# Designing a nanobody against gamma-glutamylcyclotransferase

The target was a gamma-glutamylcyclotransferase from Methylovulum, or possibly one domain of it. Its site combined helical surfaces with neighbouring loops and a little strand.

Target sequence: MFMSEFLFVYGSLRADSGSPMAQMLAEVAVYQGHAVMSGRLYEVAGYPGAVESADPAETVHGELYRIVDPSVLLAILDQYEECSAEFAAPQEYIRKRLTVRLAGGSLLRAWCYVYQWEVEGLQRIVSGDYLGYR

Starting nanobody: QVQLVESGGGLVQAGGSLRLSCAASGSLFGILTMGWYRQAPGKQRELVAVINSEGETVYADSVEGRSTISSDNAKNTVYLQLSSLKPEDTAVYYCNALNLIEGQRHEVDEYWGQGTQVTVSS

The predicted pose of the binder on its target:
Amino acid sequence: MFMSEFLFVYGSLRADSGSPMAQMLAEVAVYQGHAVMSGRLYEVAGYPGAVESADPAETVHGELYRIVDPSVLLAILDQYEECSAEFAAPQEYIRKRLTVRLAGGSLLRAWCYVYQWEVEGLQRIVSGDYLGYR
Amino acid sequence: QVQLVESGGGLVQAGGSLRLSCAASGSLFGILTMGWYRQAPGKQRELVAVINSEGETVYADSVEGRSTISSDNAKNTVYLQLSSLKPEDTAVYYCNALNLIEGQRHEVDEYWGQGTQVTVSS
């Protein structure tokens, strides 16, 4: 059985960011809608970092894409997020699968770039929505 | 700090081919992801192709099968080979570079060239 691959983005890859990589993503993948993950969002240094949370009241807002050609697209995105093999460990982000929820309540497994460094001392973005924060 | 210079545009008959070049120069201390975008009159700028420093490529559906992006990393130059050109490919083609410096990734340096005109006649 083959499953569709999905990507959840909450920062610079979101459609309203204006970045060329966000434009590239929007043009080569299929937008599925707004989604949330269970997590906390932090301001790092002009960019966000999301960590997972077991508390279902804690959410991070983002956008979900279905990936048409995942091997090539994810390789480009991994380098852009500085989590491909040429970057020293521990990397700031790790790409992992996690559960996201769409507005209609559907649950999907999606790739996400999850923040790995210490969040102590970082400003939490309590809304969980980076576009509303900046 | 970084300049992008496009070349290779021009007038070509439908069915023809062109090779666009984009040379990056200046303070190149990072890992480059480069791409081509185009803007036709009255339309929004759209993706053509992206290539990263490892040679991974993605293409817009509108040019699938009719374009090839490639790079010469030693020269910091990216090429876009366009073939089987159609009048709808008429646009200004812009080169883009994203310079990724380890430890500065979210101050990603974004550069654009001035654009090169491609005109495809019937």

Numbering runs sequentially along each chain, with no antibody scheme. All structures and binding outcomes were predictions from modelling, and none was measured.

Target M21, M24, V28, V72, L73 and I76 offered nonpolar helical surface, while target E81, E82 and E92 formed an acidic patch by Y47 and Y93. Each step applied substitutions to the best design so far, initially the starting nanobody.

## Step 1

S53N/Y59F/G103I rendered the binder far less potent in the prediction. In CDR2, S53 had hydrogen-bonded to target Q79 through backbone and side chain, whereas Y59 and CDR3's G103 only grazed the target. The variant had no reliable pose, so the cause remained open.

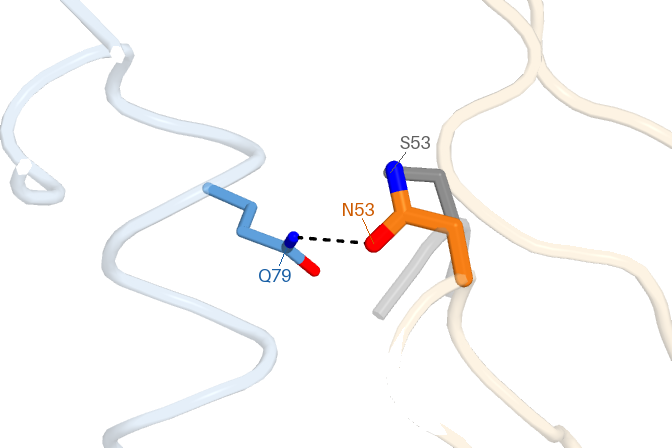
S53N by target Q79, with the old side chain gray, the new one orange and target residues blue. Dashes in these pictures mark polar contacts in a single prediction; the text counts only contacts that most of the models share.

## Step 2

The S53Y/T57I/L98N variant was predicted to be much the weaker binder. It could not be placed with confidence. CDR3's L98 had rested against target P20 and M21, where polar asparagine may fit poorly, though the two CDR2 changes could also have been responsible.

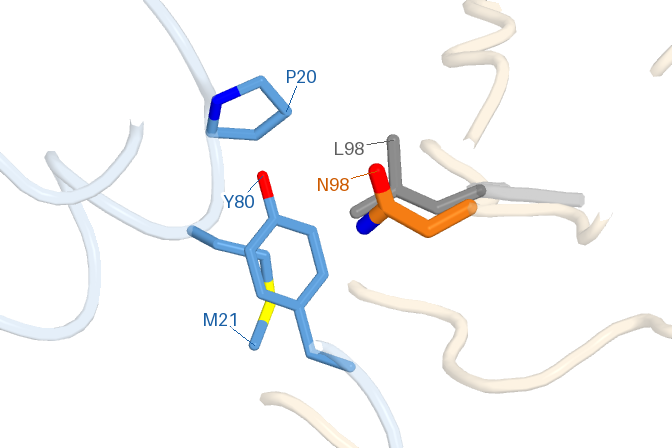
L98N near target P20, M21 and Y80.

## Step 3

For predicted binding, Y59F/L100F/I101L was strongly detrimental. In CDR3, F100 met target Y80 as leucine had, while binder positions 59 and 101 lost their faint contacts. Binder R105 gave up its salt bridge to target E81 and its contact with Y93, but gained packing against E92. These shifts did not clearly explain so large a drop.

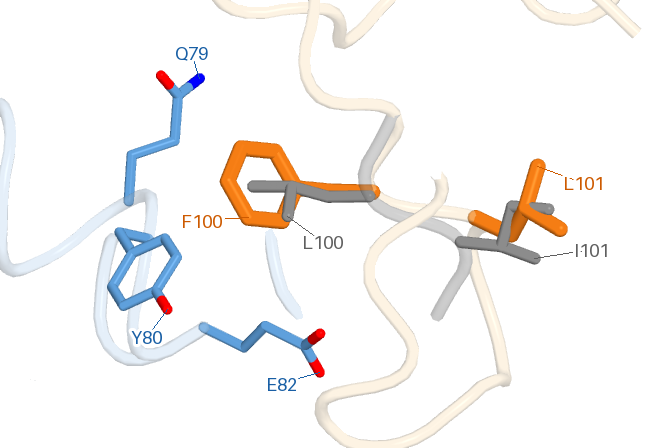
L100F/I101L near target Q79, Y80 and E82.

## Step 4

The modelled consequence of N52W/L98E/L100Y was greatly weakened binding. No dependable pose emerged. CDR2's N52 had lain against target I76 and Q79, perhaps leaving too little room for tryptophan, and a charge at binder position 98 may have suited target P20 and M21 badly.

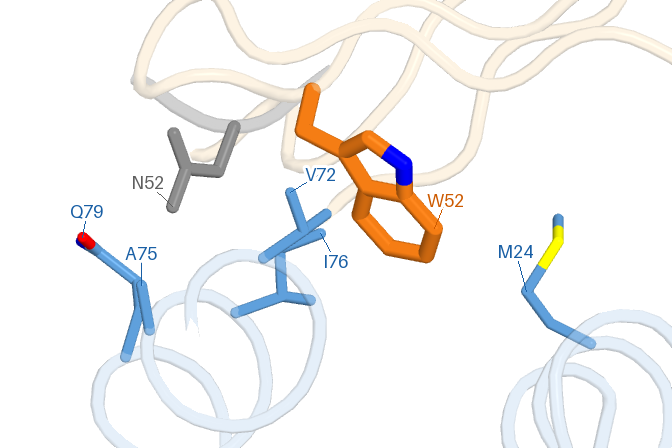
N52W among target M24, V72, A75, I76 and Q79.

## Step 5

All told, the R105V/V108A variant was predicted to bind more weakly. CDR3's R105 had formed salt bridges with target E81 and E92 and a hydrogen bond to the E81 backbone. Valine still touched this patch but offered neither interaction, a plausible cost. Binder positions 100 and 108 also lost touch with target Y80.

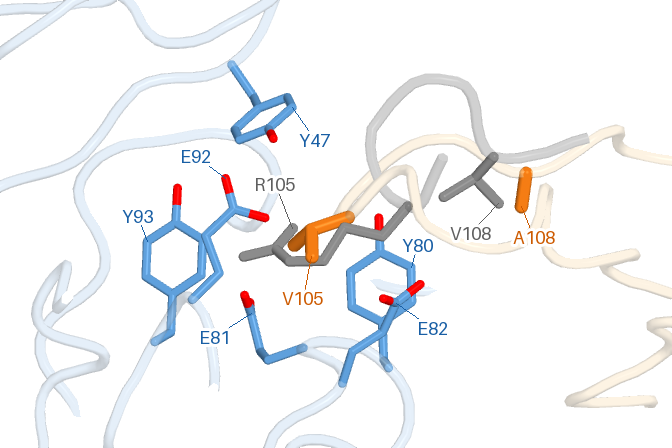
R105V/V108A near target Y47, Y80, E81, E82, E92 and Y93.

## Step 6

N52F/T57A/V58I rendered the modelled binder far less potent. In CDR2, N52 had contacted target I76 and Q79, V58 had met M24 and I76, and T57 had brushed V72 and I76. Without a trustworthy pose, this step alone could not separate the substitutions.

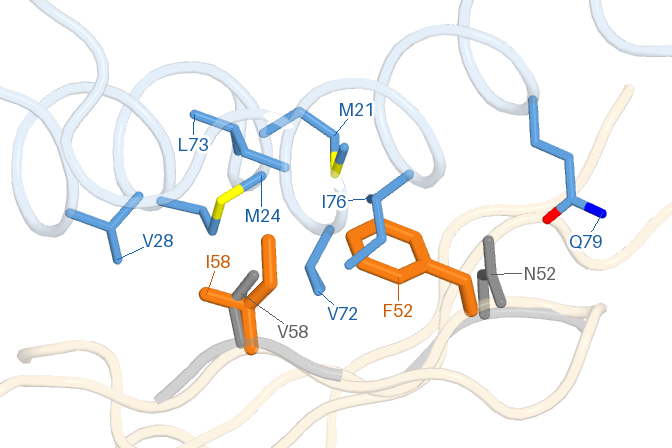
N52F and V58I, laid onto the earlier pose, near target M24, V28, V72, I76 and Q79.

## Step 7

Against the best design so far, V50W/L100F was much the weaker binder in the model. Its pose was uncertain. CDR2's V50 had sat against target M24, where tryptophan may have been too large. L100F had allowed a pose in step 3, although that variant also fared poorly.

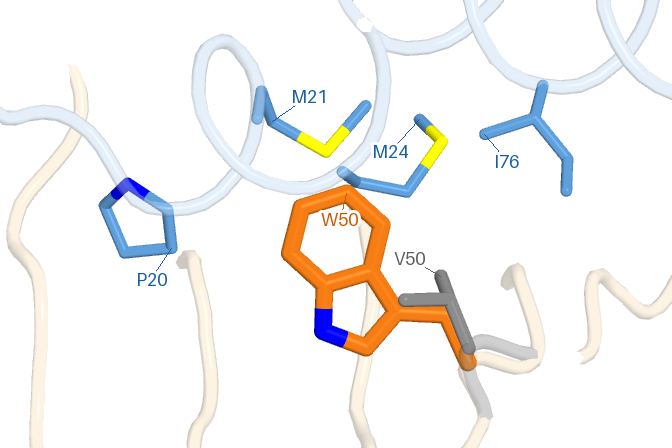
V50W, laid onto the earlier pose, near target P20, M21, M24 and I76.

## Step 8

For computed binding, E54S/H106Y was detrimental. Serine removed a like-charge approach between CDR2's E54 and target E86. In CDR3, tyrosine extended histidine's contact with target Y47 to E81, E82, E92 and Y93. Both changes looked helpful, so the contacts did not explain the loss.

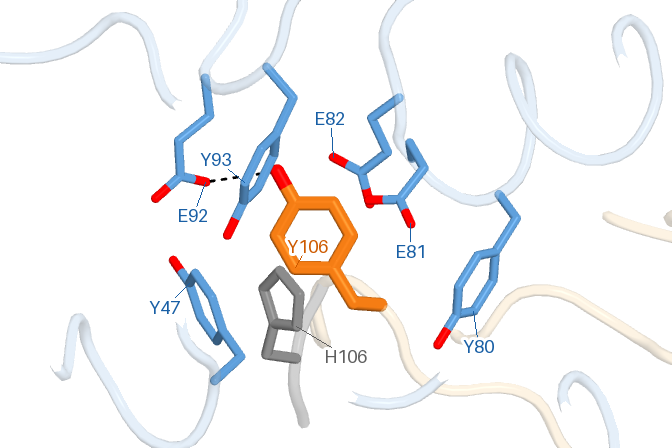
H106Y among target Y47, Y80, E81, E82, E92 and Y93.

## Step 9

The predicted consequence of V58K/R105Q was sharply weakened binding. The model found no convincing pose. Lysine put a charge where the binder had met nonpolar target M24 and I76, and glutamine removed the charge facing the acidic patch. Either could have hurt.

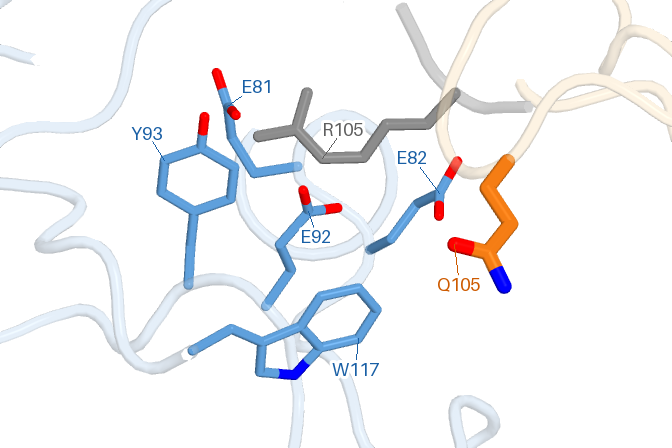
R105Q, laid onto the earlier pose, near target E81, E82, E92, Y93 and W117.

## Step 10

Overall, the E54M/L100V variant bound more weakly in the prediction. Methionine found no lasting partner, and the shorter valine no longer reached target Y80. Framework L47 lost its backbone hydrogen bond to target E27, and binder R105 its salt bridge to E81. As in step 8, removing the binder's E54 charge brought no net gain.

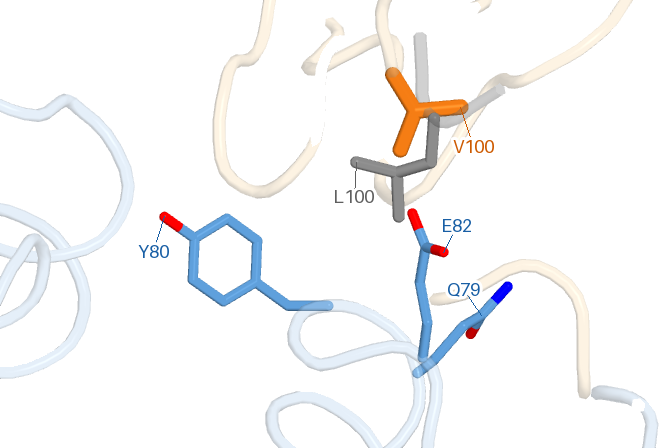
L100V near target Q79, Y80 and E82.

## Step 11

S53T/Y59I/R105E rendered the binder much less potent by prediction. Binder E105 now faced like charges on target E82 and E92, making repulsion a likely contributor. Binder T53 kept the side-chain hydrogen bond to target Q79 but lost the backbone one, and I59 made no steady contact. Nothing from steps 1 to 11 was carried forward.

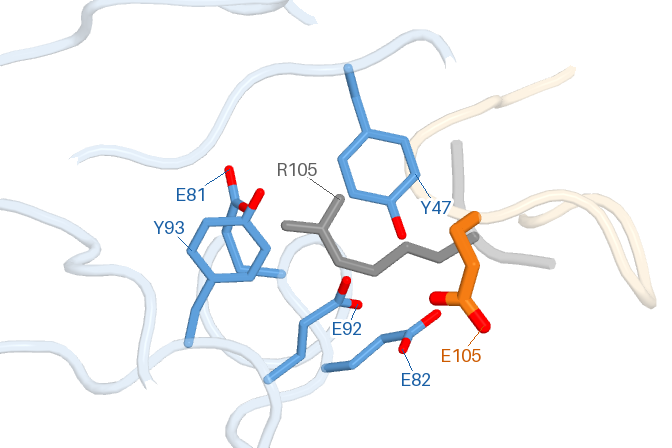
R105E among target Y47, E81, E82, E92 and Y93.

## Step 12

The T57A/V58I variant was predicted to be the stronger binder, and became the best design so far. Binder position 58 moved from target M24 and I76 to V28, D69, V72 and L73, while A57 only skimmed V72. Isoleucine may have filled this largely nonpolar surface better, though the pair was never separated.

Binder E54 no longer approached target E86, and R105 now bridged to E82 and E92 instead of E81 and E92. Since step 6 differed only by N52F, that substitution accounted for the earlier drop.

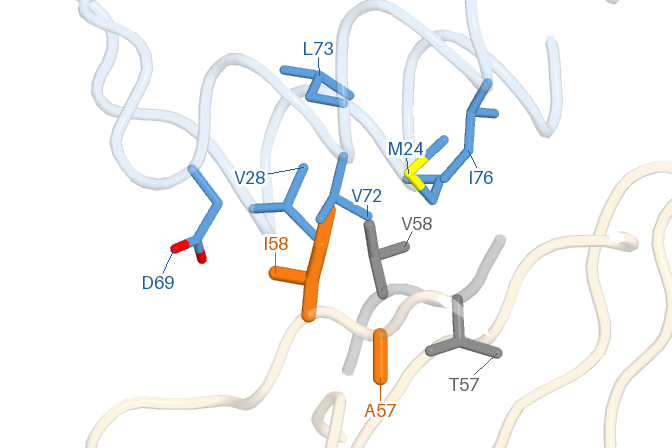
T57A/V58I near target M24, V28, D69, V72, L73 and I76.

## Step 13

For modelled binding, V50D/I58A/L100Y was severely detrimental. No pose was credible. Alanine removed most of the side chain that had met target V28, V72 and L73, and aspartate placed a charge near nonpolar M24 and I76. Their effects could not be told apart from that of L100Y.

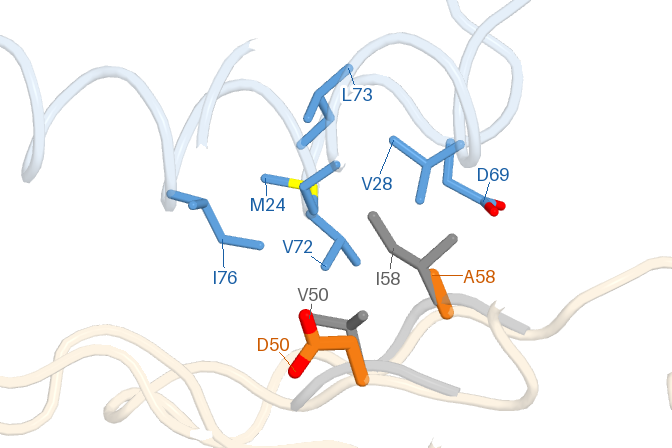
I58A and V50D, laid onto the earlier pose, near target M24, V28, V72, L73 and I76.

## Step 14

The expected consequence of N52M/R105K was roughly preserved binding. Lysine kept the salt bridges to target E82 and E92, though not arginine's hydrogen bond to the E81 backbone. Methionine kept contact with target I76 and added A75, perhaps fitting through a flexibility that aromatic rings lack. The pair was not adopted.

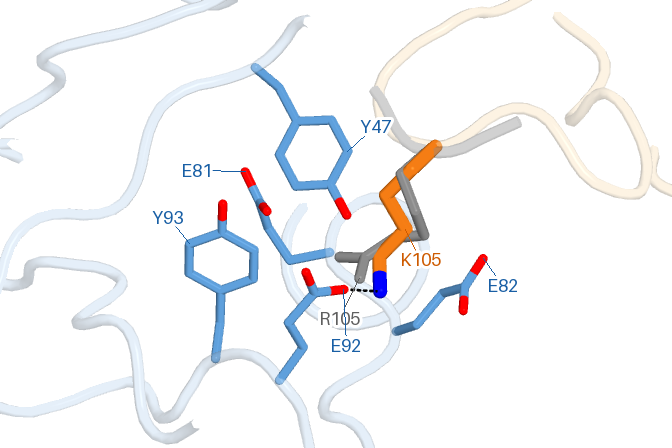
R105K among target Y47, E81, E82, E92 and Y93.

## Step 15

All told, the L32W/I58W variant was computed to bind more weakly. CDR1's L32 had nestled against target M21, I76, Q79 and Y80, but tryptophan merely grazed Q79. Binder W58 retained only target V28. The larger rings apparently fitted less well than the aliphatic side chains.

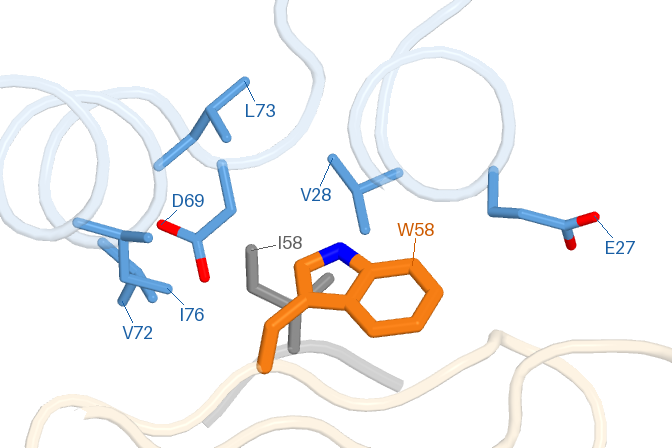
I58W near target E27, V28, D69, V72, L73 and I76.

## Step 16

V50F/R105S/E110R rendered the binder less potent in the model. Binder F50 packed against target V28 and I76, and CDR3's R110 traded contact with target P20 for a salt bridge to E27. Binder S105, however, lost the bridges to target E82 and E92, which may have outweighed those gains.

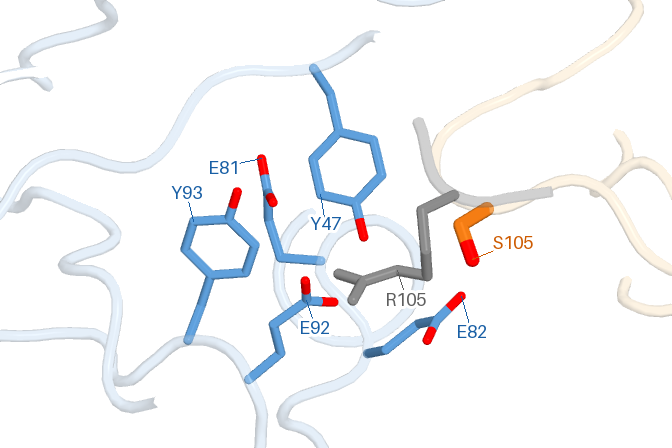
R105S near target Y47, E81, E82, E92 and Y93.

## Step 17

The T33V/E56G/R105K variant, built on the step 12 design, was the stronger predicted binder and was kept. In CDR1, valine replaced threonine's hydroxyl with a methyl, plausibly a better match for its partner, target I76. CDR2's G56 largely withdrew from target V72, whose backbone gained a hydrogen bond from binder N52.

Binder K105 maintained the salt bridges to target E82 and E92. Binder L98 gained target M21, while L100 left Y80. No single substitution could be credited.

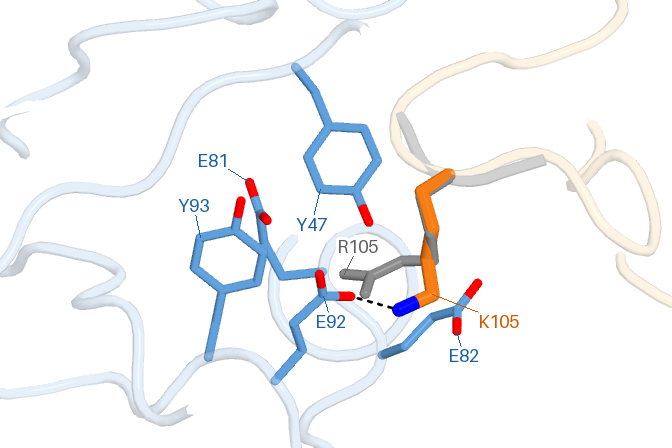
R105K beside target Y47, E81, E82, E92 and Y93.

## What this target wants from a binder

The best design overall carried T33V/E56G/T57A/V58I/R105K. It had a confidently modelled interface and far stronger predicted binding than the start.

Final nanobody: QVQLVESGGGLVQAGGSLRLSCAASGSLFGILVMGWYRQAPGKQRELVAVINSEGGAIYADSVEGRSTISSDNAKNTVYLQLSSLKPEDTAVYYCNALNLIEGQKHEVDEYWGQGTQVTVSS

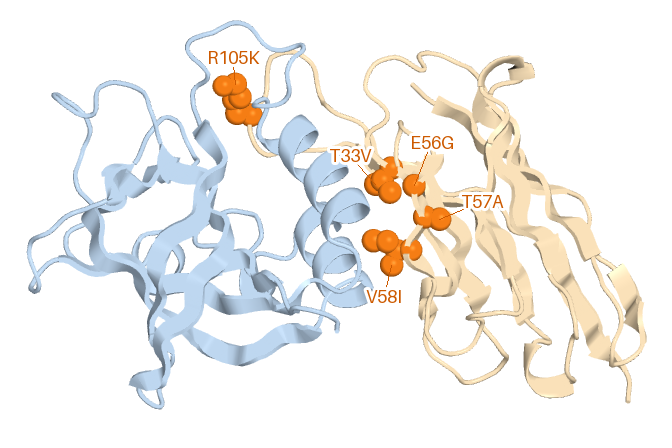
The final complex, with target pale blue, binder pale orange and side chains that differ from the start as orange spheres.

The predictions favored moderate-sized aliphatic side chains against the target's helices: binder I58 on V28, V72 and L73, binder V33 on I76, and binder L32, L98 and V108 around M21. At the acidic patch they favored lysine or arginine at binder position 105, paired with target E82 and E92. Binder N52, S53 and H106 supplied hydrogen bonds to target V72, Q79, and Y80 and E81, respectively.

They disfavored a neutral or acidic residue at binder position 105, aromatic rings at 32, 50, 52, 58 or 100, and new charges against the nonpolar surface. Apart from N52F, these warnings rested on combined substitutions, so they remained inferences.